Client: Which surface of the target does the binder cover?

Consultant: A short helix, the loop after it and neighbouring strands, out to the C-terminus of a TOBE domain-containing protein from Solidesulfovibrio.

Client: The target sequence is: MPASARNAFFGQVTHVRRGTLLTEVSLRAQGGLSLASVITTESFESLLLSEGAAVTALIKPPEVLVGRENGGLHTSARNNFKGRVTSLRSDGVAVEVMGKLDGGTPMCALITAKSLTSLEIKENDEVSFFFKAVNVILSAS

The starting antibody Fv, numbered sequentially along each chain, is: VH: EVQLQQSGAELARPGASVKLSCKASGYTFTNQIMQWVKQRPGQGLEWIGAILLGDGRTRYIQNFKGKATLTADKSSSTAYMQLSSLASEDSAVYYCARGPSPLFPWTMGYWGQGTSVTVSS VL: DIVMTQSPASLSMAIGEKVTIRCITSTDDDVLVNWYQQKPGEPPKLLISELSGRAPGVPSRFSSSGYGTDFVFTIENMLSEDVADYYCLQELEGSLTFGGGTKLEIK

Backbone model:
């Protein structure tokens, strides 16, 4: 995929915690990944979801943070996955960090070139990819 | 292979109601979403709503709330759409559509042949 | 209200030409876009699902691309059998909206 490739996780709903305005949906995705998404309760109702239902989780590359070892563990990000950098693609201002999570799932983050340099991220490095549940969008298509 | 067989054409007076059916054949009628689409003569497609066939939960676009009512009968593998308070703008072909598998429930991969509804005074 | 604006409304093309149809969503959220073909007197037919690709039996001359708000559907090498109406459909968390359609004719 060209720059800004979509991050998609195909899975099944494992748990639902409904609030008045917001609903937390937990899912088990390909590669053994456990993800959390927080969407409006209206959106949850519209998706006609239940435990066990097929669901796709989507996260935009700019919303994915990259950290070195344990970088995501002490943050408000509920989704934190260990992976390995497979390629880096820069336009001079921003860098696509492509990776492969444990279990083989591809992952893309879009970070600044300054951040890449500051973190000293290189091809084949082990990194954490992490992102907030509120930035995860659900679809059932 | 899944096939969706819709009920026959309807002719109705203004203010009446009609109930359209869509019978599925093929693999089991569980945990599937049946969707409904309207097409007025010479016009485009308009999404109406959906029903989760396993438990009867429904979703409608705003324009069809109060107009369309979706139900299902699991024992006969049949979904229904009732249109109420019929007016001339309700004259259209109505399609049902379903996902090709439980893994893609919102993908409209299978379509019925359509049911024509004509509202005339 | 999420709107899907489809253009052009009609298009005349010669056999062998490239057909391009565009849909623009009114939302900044990630949407998924599927593409449908409808011939006269027939129900719509799924051509391309964004997540699962071309439907079975759909030739490779049909393709789609796009992200964000702009989505493009392409037919390479138009054939007479491609004369039909074409629709995009956006999906966002259980909200589905068709574009207005494109009537494709032979020049």

Consultant: All structures and binding changes here are computed, not measured.

Client: Heavy Trp106, in CDR-H3, hydrogen-bonds to the target's Leu47 backbone and rests against Leu47, Leu48, Ala140 and Ser141. With leucine instead, is binding kept, gained or lost?

Consultant: Likely lost, by a wide margin. No reliable pose emerges, perhaps because leucine's side chain cannot donate a hydrogen bond.

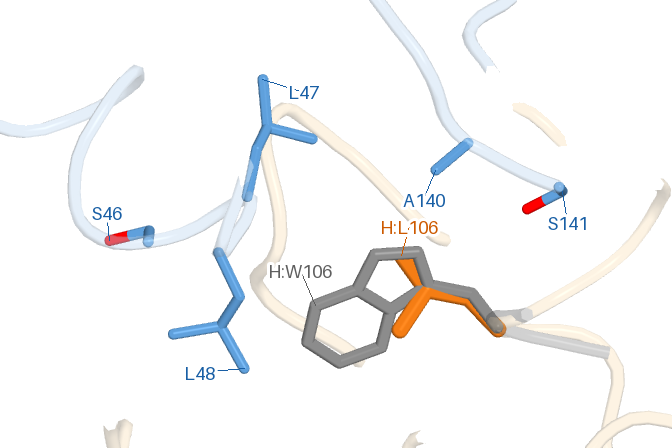
Leucine in place of heavy Trp106, overlaid on the earlier pose near target Leu47 and Ala140, with the old side chain gray, the new orange and the target blue. Here and below, any dashes link polar atoms that lie close in one sampled model; a bond that most other predictions lack is treated as absent in the text.

Client: Heavy Arg57 touches target Leu48 and bonds to the Leu49 backbone; heavy Leu103 grazes Ala54. Does a mutant with leucine at 57 and phenylalanine at 103 at least match the incumbent, our best design so far?

Consultant: No, it is predicted to fall far short, with no dependable placement. Losing arginine's bond may matter, but the swaps cannot be separated.

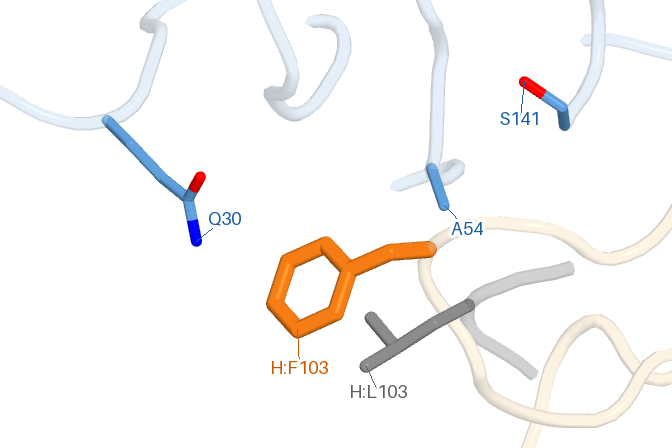
Phenylalanine in place of heavy Leu103, with target Gln30, Ala54 and Ser141.

Client: Does arginine in place of heavy Trp106, between target Leu47 and Ala140, strengthen binding?

Consultant: Yes, stronger binding is predicted, making this the incumbent. Arginine bonds to the target's Ser46 backbone, pairs backbones with Ala140 and still touches Ser141. Heavy Arg59 and light Asp30 gain salt bridges to target Glu42 and Arg6, respectively. A long, flexible donor seems to suit the helix's exposed carbonyls.

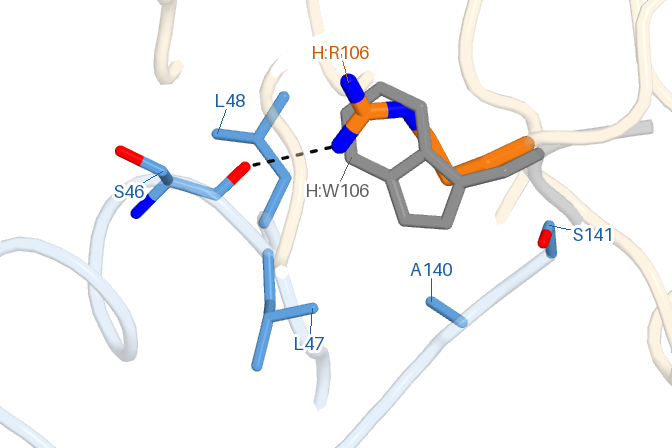
Arginine in place of heavy Trp106, with target Ser46, Ala140 and Ser141.

Client: Heavy Asn31 has no steady target contact. How does tyrosine there affect complex formation?

Consultant: It is predicted to be disfavoured. The ring reaches target Ala53, a contact that doesn't explain the decline.

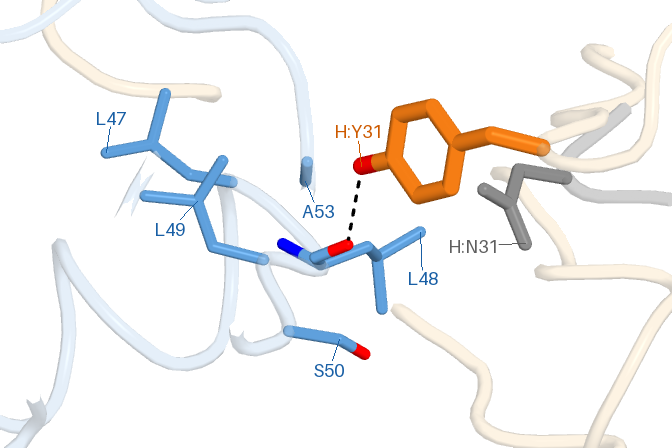
Tyrosine in place of heavy Asn31, with target Ser50 and Ala53.

Client: Heavy Ile33 leans on target Leu48, and light Glu91 bonds to Ser139 and Ser141. True or false: threonine at 33 with leucine at 91 weakens binding.

Consultant: True, it is predicted to be much weaker. Threonine leaves Leu48, leucine manages only a backbone bond to Ser139, and heavy Arg59 loses its bonds to target Glu42 and Ser46. Either swap could be responsible.

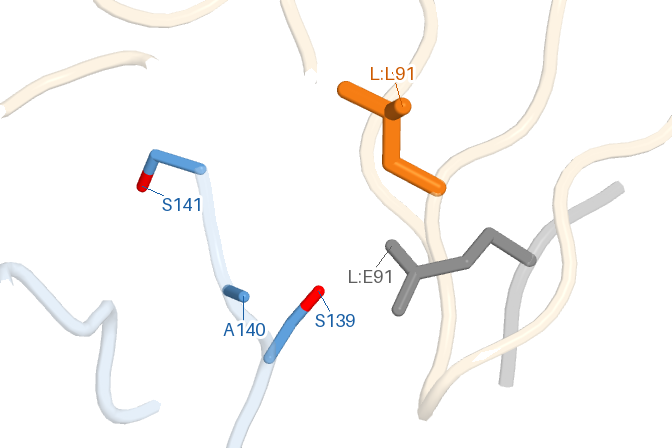
Leucine in place of light Glu91, with target Ser139 and Ser141.

Client: Heavy Leu52 brushes target Leu48 and Ser50; light Gly94 brushes Ser46 and Leu47. What is expected with arginine at 52 and valine at 94?

Consultant: A large loss is likely, and the docking becomes uncertain. Either larger residue might crowd the interface.

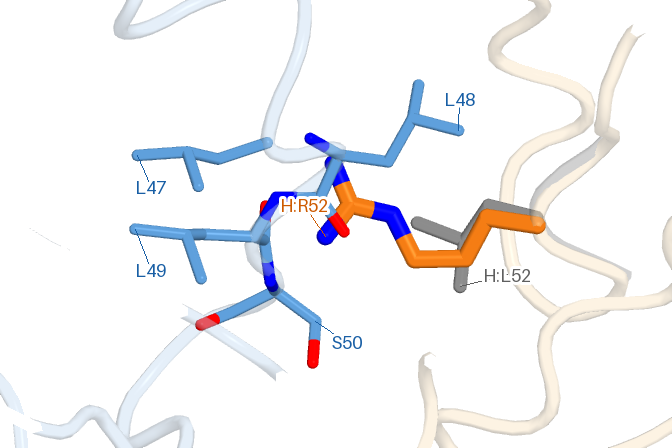
Arginine in place of heavy Leu52, overlaid on the earlier pose near target Leu48 and Ser50.

Client: Light Glu50 forms a salt bridge with target Arg6. Does isoleucine there hold the incumbent's level?

Consultant: Yes, it is predicted to match it, so the incumbent stays. Isoleucine hardly reaches Arg6, and light Asp30's bridge also goes, but the light Gly66 backbone now bonds to Arg6, possibly compensating.

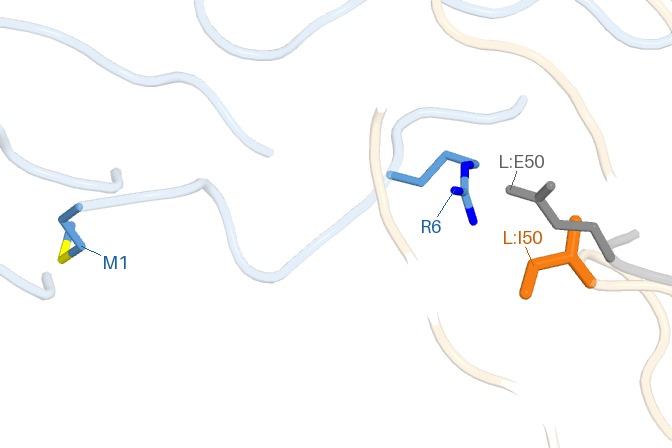
Isoleucine in place of light Glu50, with target Met1 and Arg6.

Client: Heavy Arg106 holds the target's Ser46 and Ala140 backbones. Does phenylalanine there bind more strongly?

Consultant: No, predicted binding weakens sharply, without a credible pose. Tryptophan and arginine can donate side-chain hydrogen bonds, while leucine and phenylalanine cannot, so donation probably matters more than hydrophobic bulk.

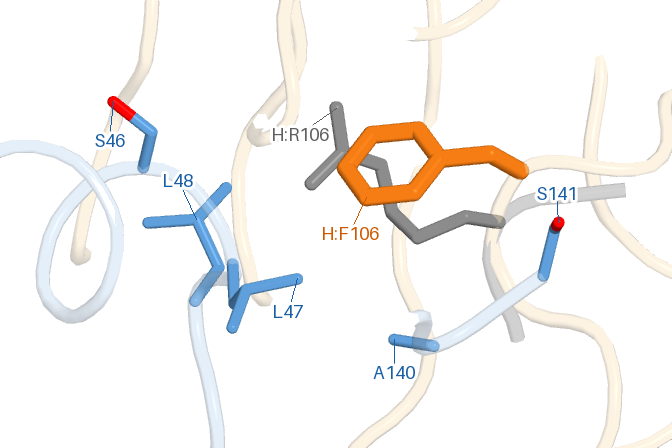
Phenylalanine in place of heavy Arg106, overlaid on the earlier pose near target Ser46 and Ala140.

Client: Light Glu93 lies against target Ile39, Ser43 and Ile137, bonding to Ser43. What does glutamine there, plus tyrosine in place of the non-contacting heavy Asn31, do to complex formation?

Consultant: It is predicted to be favoured, and both swaps join the incumbent. Glutamine gives up the Ser43 bond but adds target Leu47 and a bond to the Leu138 backbone. Tyrosine covers Ser50, Gly52 and Ala53 and bonds to the Glu51 backbone. A neutral amide may suit those hydrophobic neighbours better than a charge. Tyrosine alone did worse, so glutamine or the pairing presumably accounts for the gain.

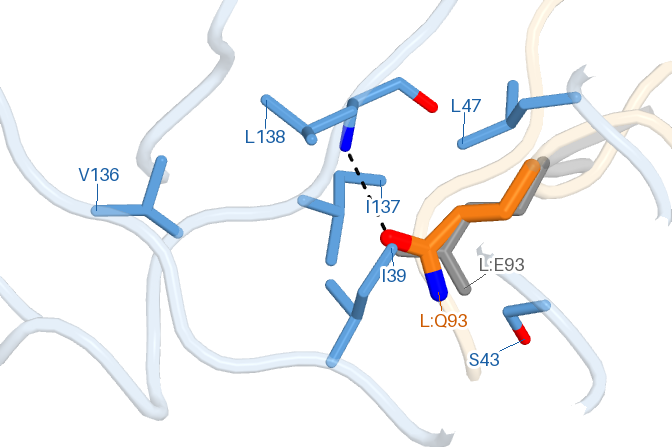
Glutamine in place of light Glu93, with target Ile39, Ser43, Leu47, Ile137 and Leu138.

Client: Heavy Pro105 sits on target Ala140, and light Val31's backbone bonds to Arg6. True or false: glycine at 105 with threonine at 31 weakens binding.

Consultant: True, severely so in the prediction, which finds no convincing arrangement. Glycine may loosen CDR-H3, though threonine's share is unknown.

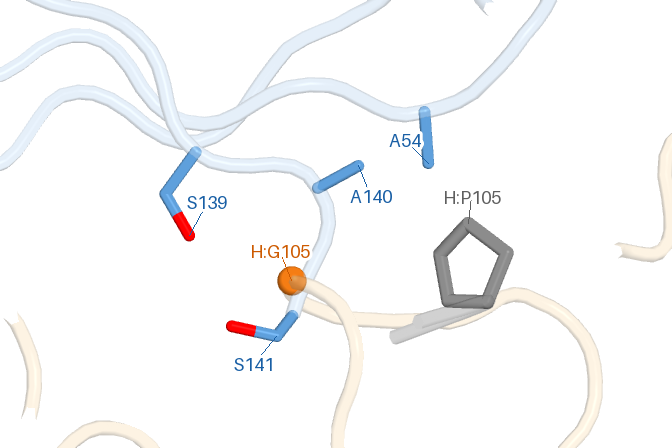
Glycine in place of heavy Pro105, overlaid on the earlier pose near target Ala140.

Client: Light Asp30 bridges to target Arg6 and touches Lys60 and Ile137. Does tyrosine there keep, gain or lose binding?

Consultant: It likely gains, and is carried forward. Tyrosine hydrogen-bonds to Arg6 and lies against Arg6, Leu58, Lys60 and Ile137. Covering these side chains' nonpolar parts apparently outweighs the lost charge pair.

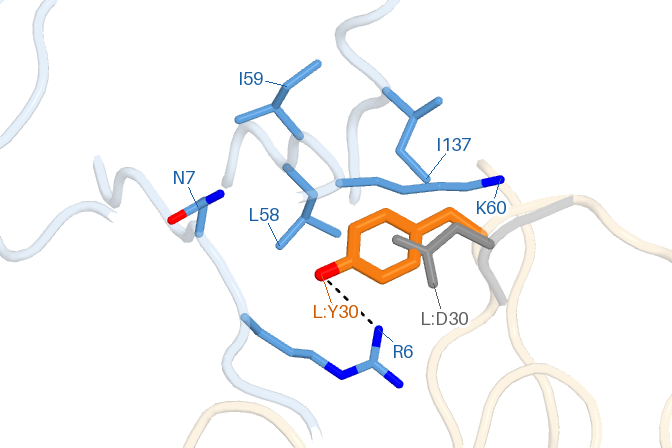
Tyrosine in place of light Asp30, with target Arg6, Leu58, Lys60 and Ile137.

Client: Heavy Pro105 contacts target Ala140; light Leu51 contacts Phe10 and Thr56. Is aspartate at 105 with methionine at 51 at least as good as the incumbent?

Consultant: No, it is predicted to be far worse. Aspartate makes no lasting contact, methionine trades Thr56 for Ser141, and heavy Phe104 leaves target Phe10. This mutant alone cannot apportion the loss.

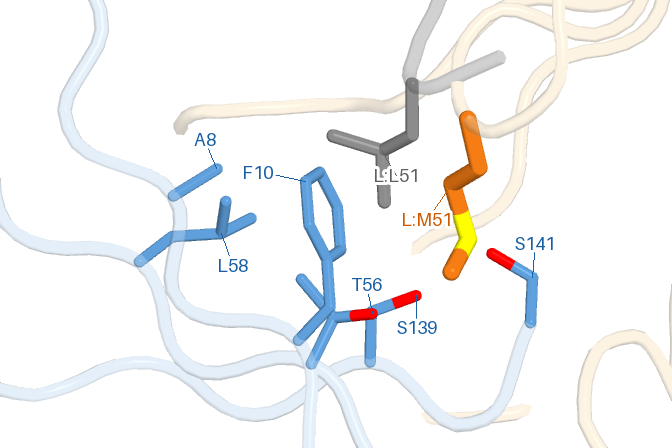
Methionine in place of light Leu51, with target Phe10, Thr56 and Ser141.

Client: Does aspartate alone in place of heavy Pro105, beside target Ala140, strengthen binding?

Consultant: No, predicted binding drops steeply even without methionine. Aspartate only skims Ala140 and Ser141, and heavy Arg59 again loses its bridge to target Glu42. Proline's rigid, nonpolar ring probably both shapes the loop and suits the alanine.

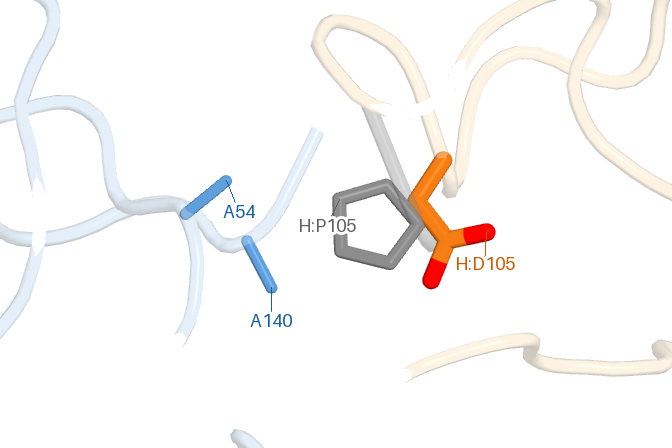
Aspartate in place of heavy Pro105, with target Ala54 and Ala140.

Client: Light Glu50 bridges to target Arg6, while light Leu92 has no stable contact. How does the complex fare with aspartate at 50 and phenylalanine at 92?

Consultant: Its formation is predicted to be favoured, so both are kept. Aspartate preserves the bridge, phenylalanine meets target Ile137, and light Gln93 gains a bond to Ser43 and packing with Leu138. Extra hydrophobic cover is a plausible reason, though neither swap is isolated.

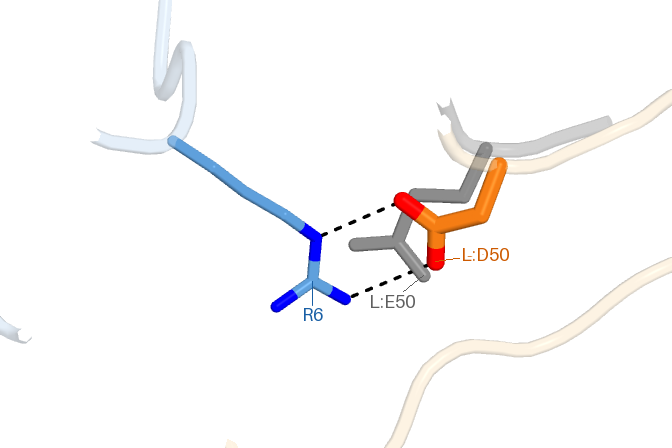
Aspartate in place of light Glu50, with target Arg6.

Client: True or false: tyrosine in place of heavy Ile33, which touches target Leu48, weakens binding.

Consultant: False; predicted binding barely shifts, and the incumbent stands. Tyrosine keeps that contact and bonds to Leu48's backbone, suggesting room for a ring but little benefit.

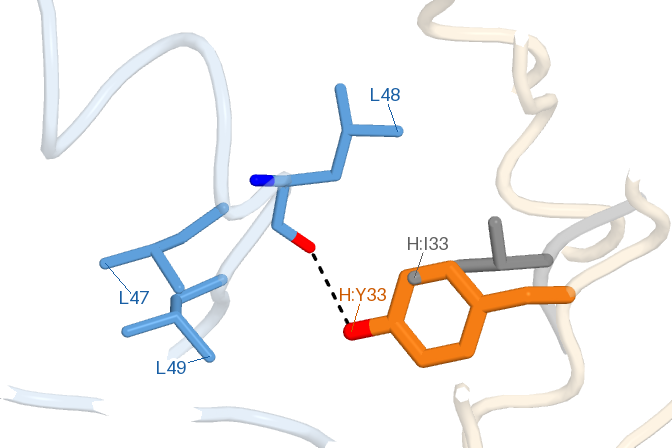
Tyrosine in place of heavy Ile33, with target Leu47, Leu48 and Leu49.

Client: Heavy Phe104 rests on target Phe10 and Ser141, and light Leu51 on Thr56. What happens to binding with leucine at 104 and phenylalanine at 51?

Consultant: A large loss is likely. The new ring takes over Phe10, leucine scarcely meets Ser141, and heavy Pro105 and Arg106 shift contacts from target Ala140 to Ser141. Moving the aromatic between chains may displace CDR-H3, but either swap could do it.

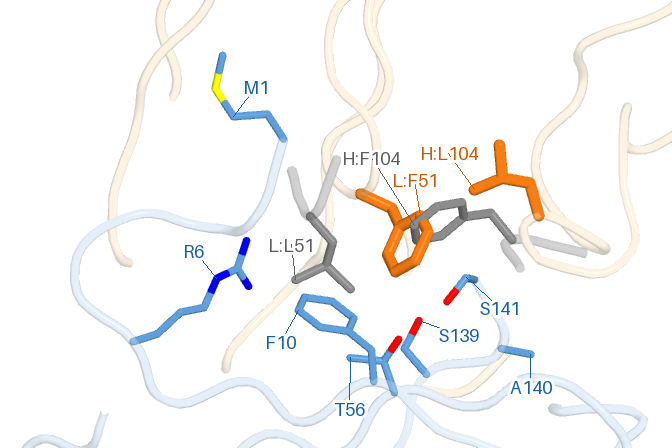
Phenylalanine in place of light Leu51 and leucine in place of heavy Phe104, with target Phe10, Thr56, Ala140 and Ser141.

Client: Which design comes out best?

Consultant: The one carrying heavy Tyr31 and Arg106 with light Tyr30, Asp50, Phe92 and Gln93. It is predicted to bind far better than the start, with a confidently modelled interface: VH: EVQLQQSGAELARPGASVKLSCKASGYTFTYQIMQWVKQRPGQGLEWIGAILLGDGRTRYIQNFKGKATLTADKSSSTAYMQLSSLASEDSAVYYCARGPSPLFPRTMGYWGQGTSVTVSS VL: DIVMTQSPASLSMAIGEKVTIRCITSTDDYVLVNWYQQKPGEPPKLLISDLSGRAPGVPSRFSSSGYGTDFVFTIENMLSEDVADYYCLQEFQGSLTFGGGTKLEIK

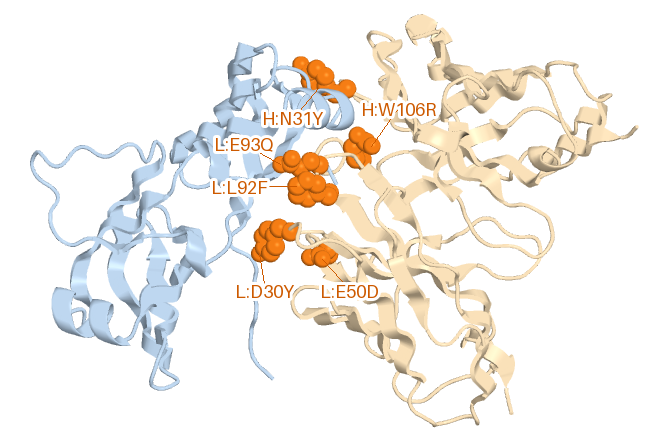
The final complex, target pale blue and binder pale orange, with side chains that differ from the start as orange spheres.

Client: So what does this target want?

Consultant: The predictions favour a long hydrogen-bond donor at heavy 106, reaching the target's Ser46 and Leu47 backbone, beside proline at heavy 105 on Ala140. They favour tyrosine at light 30, across target Arg6, Leu58, Lys60 and Ile137. With less certain individual credit, they favour light Gln93 and Phe92 around target Ile137, and heavy Tyr31 when accompanied by Gln93.

The best model also retains heavy Arg57 and Arg59 along the target's helix and loop, heavy Phe104 on Phe10, and light Glu91 bonding to Ser139 and Ser141. Light 50 tolerates isoleucine, and heavy 33 tyrosine. The predictions argue against purely hydrophobic side chains at heavy 106 and aspartate at heavy 105 and, from paired swaps only, against stripping polar groups from heavy 57 or light 91.